# An antibody Fv against ribosomal protein L7/L12

The surface at issue was a set of strands, an adjoining loop and the C-terminal stretch of the 50S ribosomal protein L7/L12 from Marispirochaeta, possibly just one domain of it. All structures and outcomes here were computed, and none was confirmed by experiment.

The target sequence: MARAKSYYFIIDRLTPEKALLLKRGLLELSAVTDVKVDTRTSLAEVKATRKIEEDVKTACSLAGLELRTRIDRKDF

The starting Fv, with its heavy (HC) and light (LC) chains: VH: EVQLVESGGGLVQPGGSLRLSCAASGFTSRLSYMHWVRQAPGKGLEWVSAILIIIGATYYADSVKGRFTISRDNSKNTLYLQMNSLRAEDTAVYYCAREIFSESSFPIGMDVWGQGTLVTVSS VL: DIQMTQSPSSLSASVGDRVTITCQASQDISKKLNWYQQKPGKAPKLLIYDATTLHTGVPSRFSGSGSGTDFTFTISSLQPEDIATYYCQQSYEHSLTFGQGTKVEIK

Predicted starting complex, target first:
């Protein structure tokens, strides 16, 4: 059983409304335990028990958002 | 230790142009904003412009939109502010500042500031 | 743009006094509010971010509270080195704005 890890993404075209849509969509996934989105910084943190990059890309597309890049720990 | 040093300030006539530089040294994260913030003599702080380093997105205060351009040279770790069509009300000390993101908190505010460079716009 | 209104514009207090500065946002900004200190001739210094979180190395006599539109900055026991101008700043939207500043002096 994998523990949840934080995955970080830069997501373009965020607005407060679209950020809420993204959060709701991602939290429906059983692997996702928490989502934090900051519209000013374009940064999203997704806590998940598996890799979820493709799910995030799909959720972004459905909300009219653009996934720009994943953030590695070295970027911090 | 991160240090920011501004340069390029001086006296310029209205309608003139000036380019400010901000040299960054020490640790620099791609997950950061770099900002220009100005302060007219005896007045408060006014945010001018920002660039989000990792994607290069730029933002401007309405008072400078169309006249000022923020940019960076990643190879030299240097931030620029190109100021065109300068007006008397642009007279201020210009600071560059870093706003970093961390895994535990993002953003954490402007935690590193330069010493400032004075721009005087006068006939 | 989000307008940030600080109150008072200046104050004078004795060493040891409790000092309170307020900041009101023109719209709900959640807890996206920072406080800065600026001593004469110096660059600003970050004291508090996210309304309540002390930046590293900031003395515990400084504190912040609030969310939404109404925020408070407090110095529990004013010290001589706290003579400065204090600014709030919203970090909710891309176009950042500062309050007008509050000048704090010793009687």
């Amino acid at each position: 059983m994998a523990r949840a890890k934080s995955y970080y993404f830069i997501i373009d075209r965020l607005t407060p409304e679209k950020a809420l849509l993204l959060k709701r969509g991602l939290l429906e996934l059983s692997a996702v335990t928490d989502v934090k989105v900051d519209t000013r910084t374009s940064l999203a943190e997704v806590k998940a028990t598996r890799k979820i990059e493709e799910d995030v890309k799909t959720a972004c597309s459905l909300a009219g958002l653009e996934l720009r890049t994943r953030i590695d720990r070295k970027d911090f | 230790e991160v240090q920011l040093v501004e340069s390029g300030g001086g006296l310029v006539q209205p309608g003139g142009s000036l380019r400010l530089s901000c040299a960054a040294s020490g640790f620099t994260s791609r997950l950061s904003y770099m900002h220009w913030v100005r302060q007219a003599p005896g007045k408060g702080l006014e945010w001018v412009s920002a660039i989000l380093i990792i994607i290069g997105a730029t933002y401007y205060a309405d008072s400078v939109k169309g006249r000022f351009t923020i940019s960076r040279d990643n190879s030299k770790n240097t931030l620029y502010l190109q100021m065109n069509s300068l007006r008397a009300e642009d007279t201020a000390v210009y600071y560059c500042a870093r706003e970093i993101f961390s895994e535990s908190s993002f953003p954490i505010g402007m935690d590193v500031w330069g010493q400032g460079t004075l721009v005087t716009v006068s006939s | 743009d989000i307008q940030m209104t600080q109150s008072p514009s200046s104050l004078s207090a004795s060493v040891g006094d409790r000092v309170t500065i307020t900041c009101q946002a023109s719209q709900d900004i959640s807890k996206k509010l920072n406080w800065y200190q600026q001593k004469p001739g110096k660059a600003p210094k970050l004291l508090i971010y996210d309304a309540t979180t002390l930046h590293t190395g900031v003395p515990s006599r400084f504190s912040g509270s609030g969310s939404g539109t109404d925020f408070t900055f407090t110095i529990s026991s004013l010290q001589p080195e706290d003579i400065a101008t204090y600014y709030c700043q919203q970090s909710y939207e891309h176009s950042l704005t500062f309050g007008q500043g509050t000048k704090v002096e010793i009687k």

Numbering runs sequentially along each chain, and binder residues carry HC or LC. The target's strands offered Tyr8, Ile10, Lys36, Asp38 and Leu43, its loop Arg40 and Thr41, and its tail Ile71, Arg73, Asp75 and Phe76. Each variant was compared with the parent, meaning the best design up to that point.

## The two CDR3 loops

We begin with LC Leu96→Phe, which ranked far worse than the parent. The leucine had rested against target Arg40, and with phenylalanine the complex could not be modelled reliably. The larger, rigid ring may have crowded the arginine.

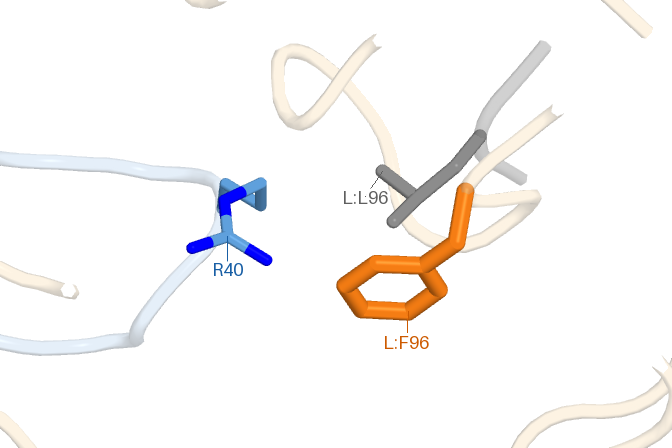
LC Leu96→Phe beside target Arg40, with the old side chain gray, the new one orange and target residues blue. These views use one predicted model apiece and draw its polar contacts as dashes; the discussion ignores those that don't recur across predictions.

With HC Glu103→Asp, predicted affinity was about the same. The shorter acid kept the salt bridge to target Arg73 and the packing against Tyr8 and Phe76. It added a backbone hydrogen bond to Tyr8, and HC Phe101 reached Phe76, but these brought no clear benefit, so the parent stayed.

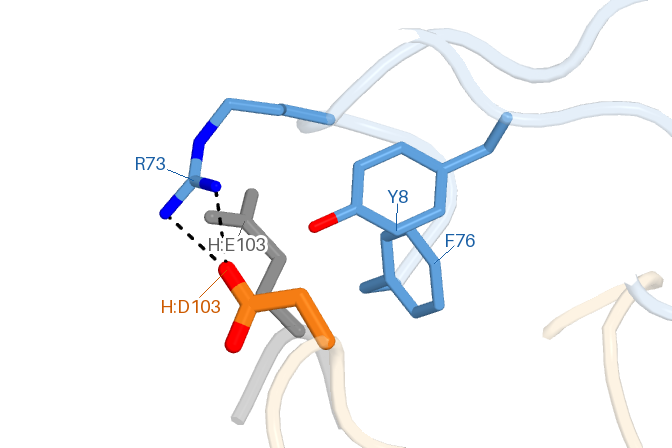
HC Glu103→Asp with target Tyr8, Arg73 and Phe76.

HC Ser104→Trp also ranked level with the parent and was not kept. Serine had only grazed target Lys36, and tryptophan found no lasting partner, so its large surface apparently went unused. Elsewhere, LC Ser91 lost its backbone hydrogen bond to Arg40.

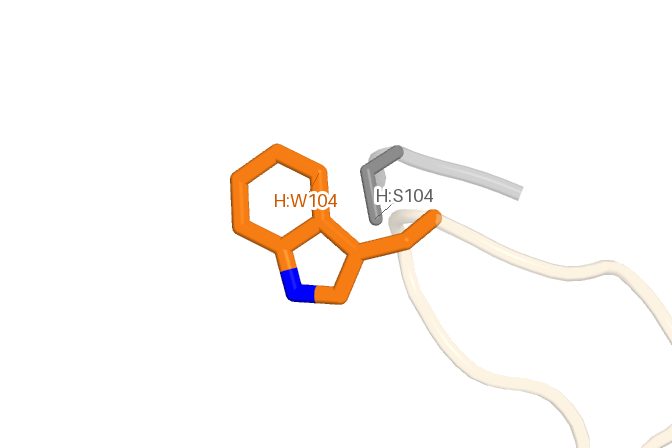
HC Ser104→Trp, with no target residue near enough to draw.

## HC CDR2 and CDR3 along the strands

The pair HC Leu52→Thr + LC Leu96→Phe ranked far worse. The leucines had brushed target Thr41 and lain against Arg40, respectively, and the variant had no dependable binding geometry. Since LC Phe96 had done the same alone, we learned little about the threonine.

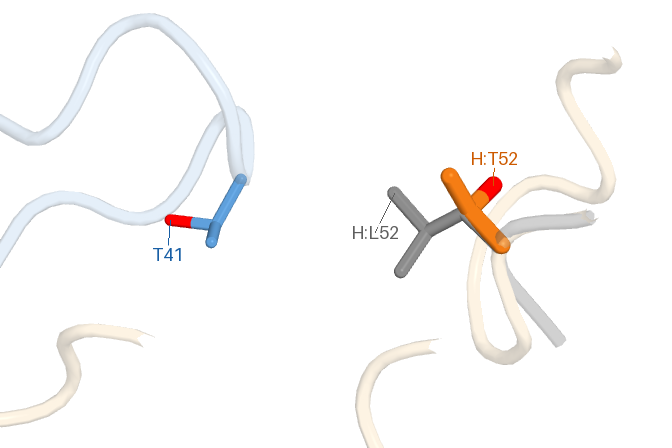
HC Leu52→Thr near target Thr41, with the variant laid onto the parent's pose.

HC Ile54→Val + HC Ser104→Gly had higher predicted affinity and became the parent. Valine kept isoleucine's hydrophobic contact with target Ile10, while glycine made a backbone hydrogen bond to Lys36, which serine had scarcely reached. Glycine's flexibility may have let the loop settle closer, but neither replacement was tested alone.

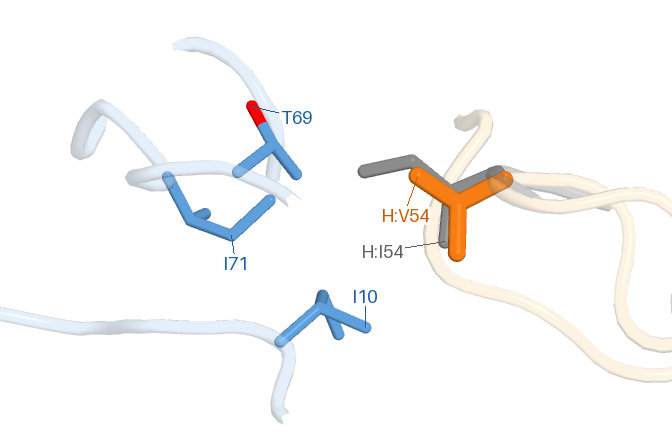
HC Ile54→Val with target Ile10, Thr69 and Ile71.

Next came HC Ser102→Phe, which left the ranking essentially unchanged and was set aside. Both side chains only skimmed target Phe76. An aromatic neighbor might have invited ring stacking, but none developed.

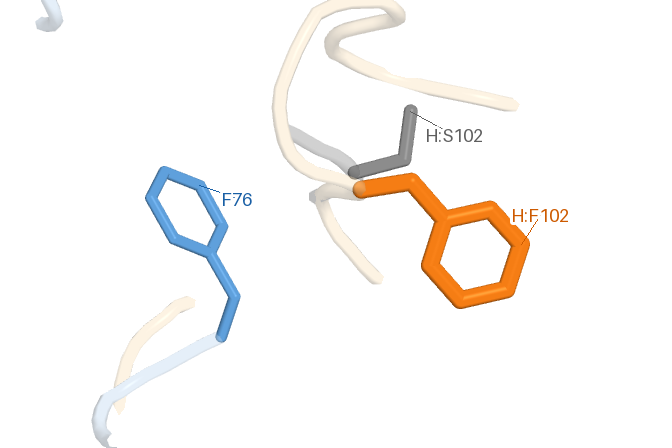
HC Ser102→Phe near target Phe76.

For HC Glu103→Pro, predicted affinity was higher, and the replacement was carried forward. Proline kept the packing against target Tyr8, Arg73 and Phe76 while giving up the Arg73 salt bridge, and LC His94 lost its hydrogen bond to the Arg40 backbone. The charge was evidently dispensable. A nonpolar ring may have suited the aromatic neighbors, or stiffened the loop in a useful shape.

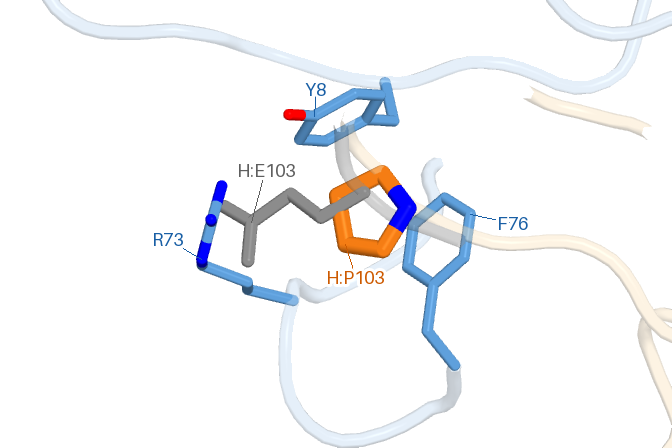
HC Glu103→Pro with target Tyr8, Arg73 and Phe76.

HC Phe101→Tyr ranked worse. Phenylalanine had leaned on target Thr41; tyrosine did too, while also hydrogen-bonding to its backbone and reaching Leu43 and Phe76. HC Ile55 gained contact with Ile10 and LC His94 recovered its Arg40 bond, though HC Tyr33 stopped packing against Arg40. These contacts did not readily explain the decline, but burying a hydroxyl may have cost more than its bond returned.

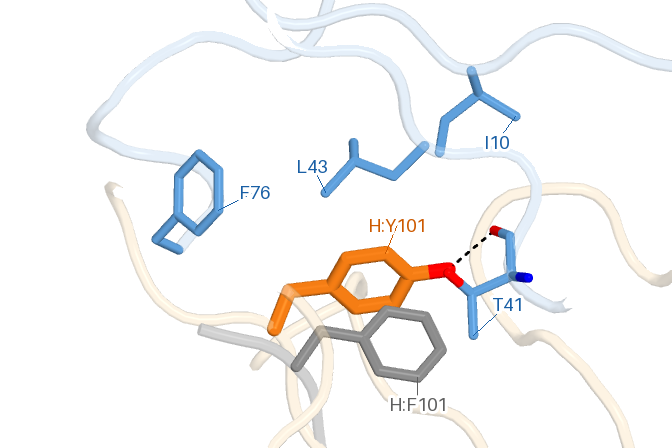
HC Phe101→Tyr with target Ile10, Thr41, Leu43 and Phe76.

Predicted affinity was far lower with HC Phe106→Thr. The ring had spread across target Tyr8, Lys36, Leu43, Ala44 and Glu45, whereas threonine held no stable contact, and HC Pro103 came away from Arg73. A small polar side chain probably could not cover this broad patch of strand.

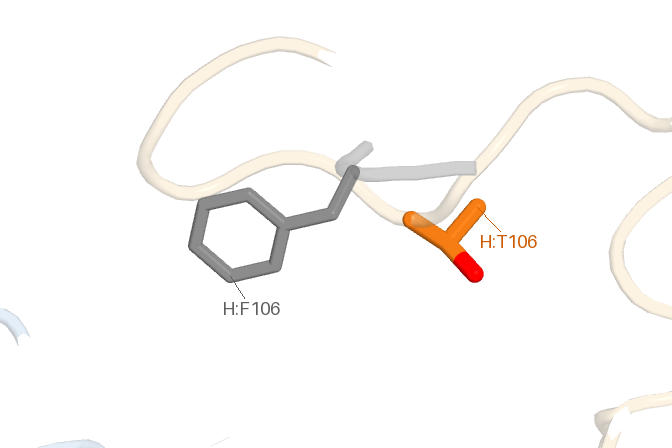
HC Phe106→Thr, with the old binder laid onto the new pose and no target residue near enough to draw.

## Around the Arg40–Thr41 loop

LC Leu96→Phe was tried on the current parent, and it ranked far worse here too. Leucine's contact with target Arg40 again gave way to an uncertain complex, suggesting that the HC replacements had made no room for the ring.

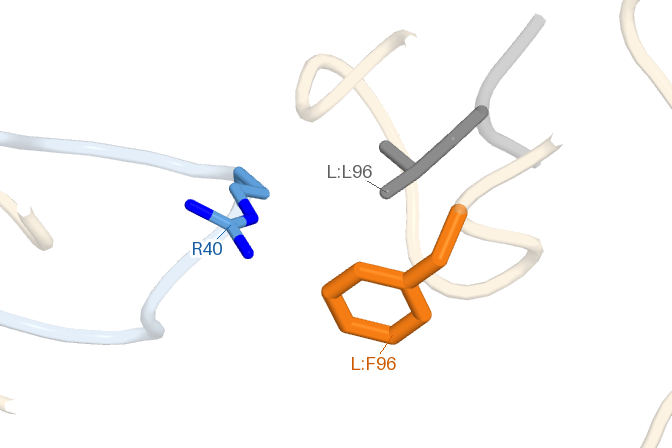
LC Leu96→Phe beside target Arg40.

HC Phe101→Glu gave a much lower predicted affinity. Where phenylalanine had covered target Thr41, glutamate left no trustworthy model to inspect. A charge was probably costly so close to the hydrophobic Leu43 and Phe76.

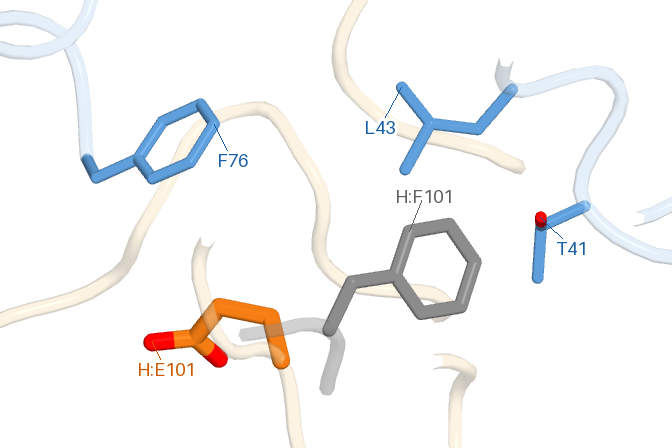
HC Phe101→Glu with target Thr41, Leu43 and Phe76.

HC Tyr33→Asp likewise ranked far worse. Tyrosine had lain against target Arg40 and hydrogen-bonded to its backbone, and the aspartate variant could not be placed with confidence. An acid near arginine sounds attractive, but this one probably lacked both the reach and the surface of the ring.

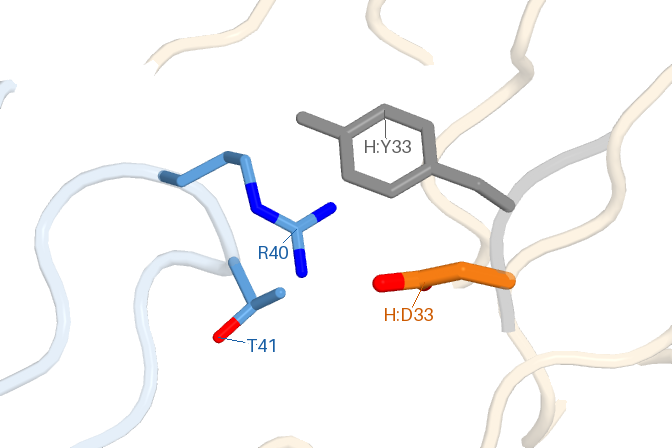
HC Tyr33→Asp with target Arg40 and Thr41.

With LC His94→Trp, predicted affinity was far higher, making this the new parent. Histidine had simply packed against target Arg40; tryptophan did so and also hydrogen-bonded to its backbone. A broad indole is a good general partner for arginine, which may explain the gain.

The rest of the interface shifted as well. HC Arg30 pressed against Asp75, and HC Leu31 gained Leu43 and a backbone-to-backbone bond with Asp75. Meanwhile HC Tyr33 let go of Arg40, and HC Val54 of Ile10.

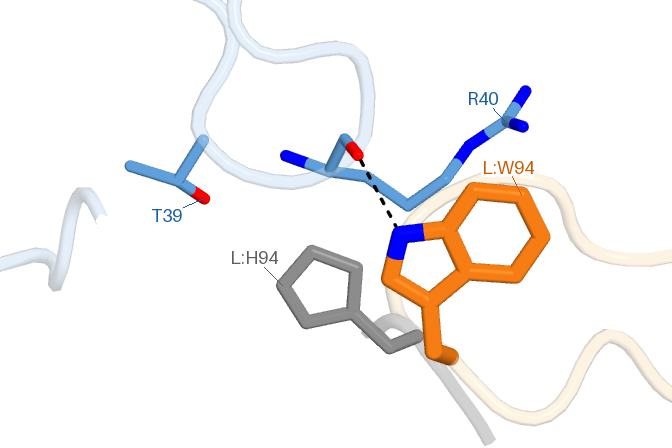
LC His94→Trp with target Thr39 and Arg40.

Next door, LC Glu93→Thr made no real difference to the ranking and was not adopted. Either residue only brushed target Arg40, so the acid had apparently contributed little.

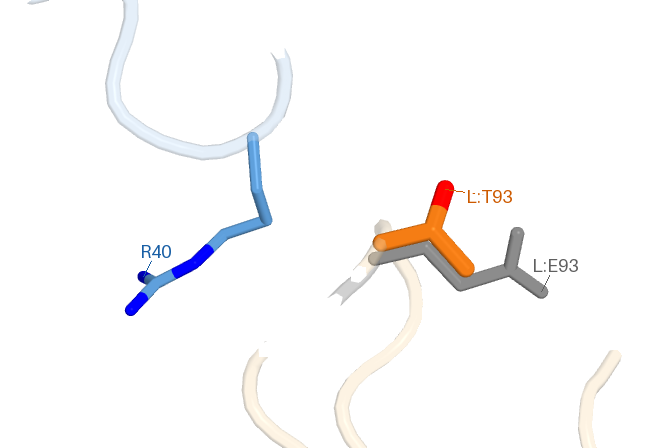
LC Glu93→Thr near target Arg40.

The combination HC Phe101→Met + LC Trp94→His ranked far worse. Methionine kept phenylalanine's contacts with target Thr41, Leu43 and Phe76, and histidine kept the packing and hydrogen bond at Arg40. The recent gains of HC Arg30 and HC Leu31 vanished, although HC Tyr33, HC Val54 and HC Pro103 picked up contacts. Undoing the tryptophan could account for the drop, so methionine's own effect remained unknown.

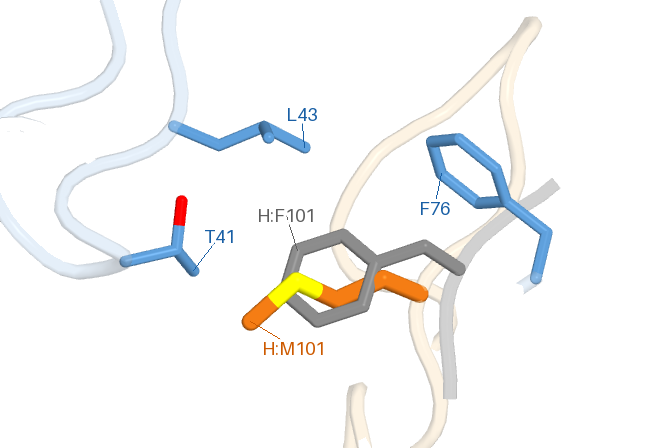
HC Phe101→Met with target Thr41, Leu43 and Phe76.

## Ile10 and the C-terminal stretch

HC Leu52→Phe had lower predicted affinity. Both side chains sat against target Ile10, but with the ring, HC Arg30 lost its packing on Asp75, and hydrogen bonds from HC Tyr33 to Thr41 and HC Gly104 to Tyr8 disappeared. New bonds from HC Pro103 to Tyr8 and LC Ser91 to Arg40 did not compensate. The extra bulk may have nudged neighboring loops out of place.

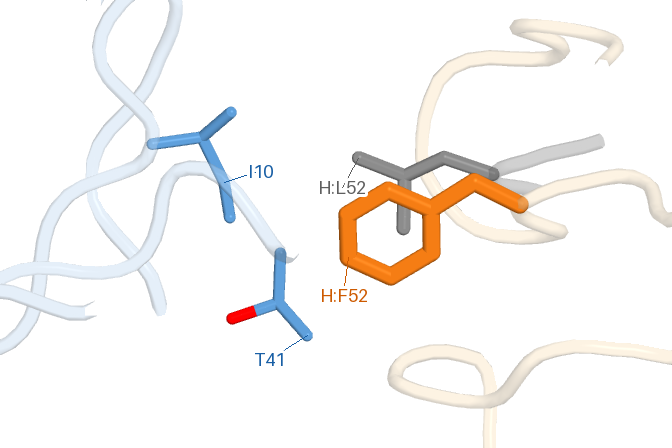
HC Leu52→Phe with target Ile10 and Thr41.

HC Leu31→Lys + HC Ser102→Asn ranked far worse. Lysine still met target Ile71 and Phe76 but lost leucine's contact with Leu43 and its backbone bond to Asp75. Asparagine lacked even serine's glancing touch on Phe76. A charge in this hydrophobic patch was the likelier cause, though the replacements were not separated.

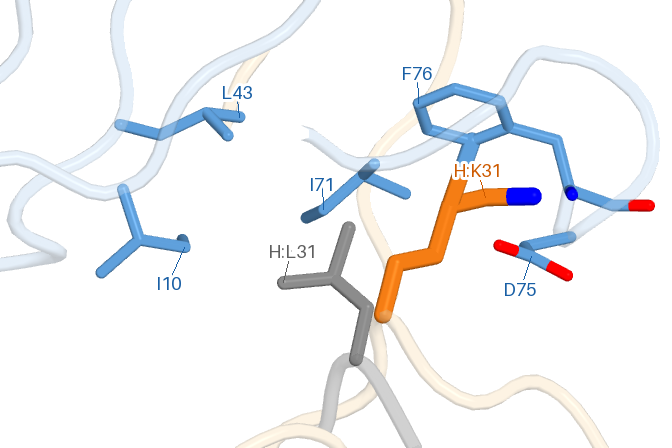
HC Leu31→Lys with target Ile10, Leu43, Ile71, Asp75 and Phe76.

## The whole interface

The best design carried HC Ile54→Val + HC Glu103→Pro + HC Ser104→Gly + LC His94→Trp. It ranked far better than the start, and its interface was predicted with confidence.

Its sequence: VH: EVQLVESGGGLVQPGGSLRLSCAASGFTSRLSYMHWVRQAPGKGLEWVSAILIVIGATYYADSVKGRFTISRDNSKNTLYLQMNSLRAEDTAVYYCAREIFSPGSFPIGMDVWGQGTLVTVSS VL: DIQMTQSPSSLSASVGDRVTITCQASQDISKKLNWYQQKPGKAPKLLIYDATTLHTGVPSRFSGSGSGTDFTFTISSLQPEDIATYYCQQSYEWSLTFGQGTKVEIK

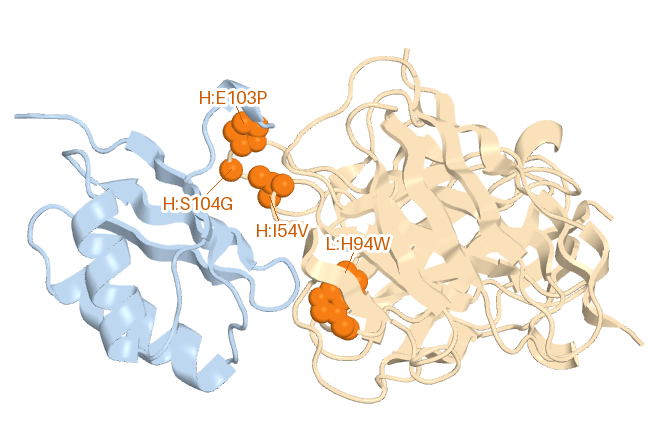
The final complex, with the target pale blue, the binder pale orange and side chains that differ from the start as orange spheres.

So what did the predictions favor? Around target Arg40, they favored tryptophan at LC 94 and leucine at LC 96, with tyrosine at HC 33 beside Thr41. Salt bridges joined HC Glu99 to Arg40, LC Lys32 to Asp38 and HC Arg30 to Asp75, though none of these residues was varied.

Over the strands and tail, they favored nonpolar cover: phenylalanine at HC 106 across Lys36 and Leu43, phenylalanine at HC 101 on Thr41, Leu43 and Phe76, leucine at HC 52 on Ile10, and probably leucine at HC 31 against Ile71 and Phe76. Proline at HC 103 outranked an acid, while HC Val54 and HC Gly104 were supported only as a pair.

The replacements to avoid, by these predictions, were phenylalanine at LC 96 or HC 52, a hydroxyl or acid at HC 101, and a small polar or charged residue in place of the ring at HC 33 or HC 106. Extra bulk at the fringe, at HC 102 or HC 104, brought no predicted gain.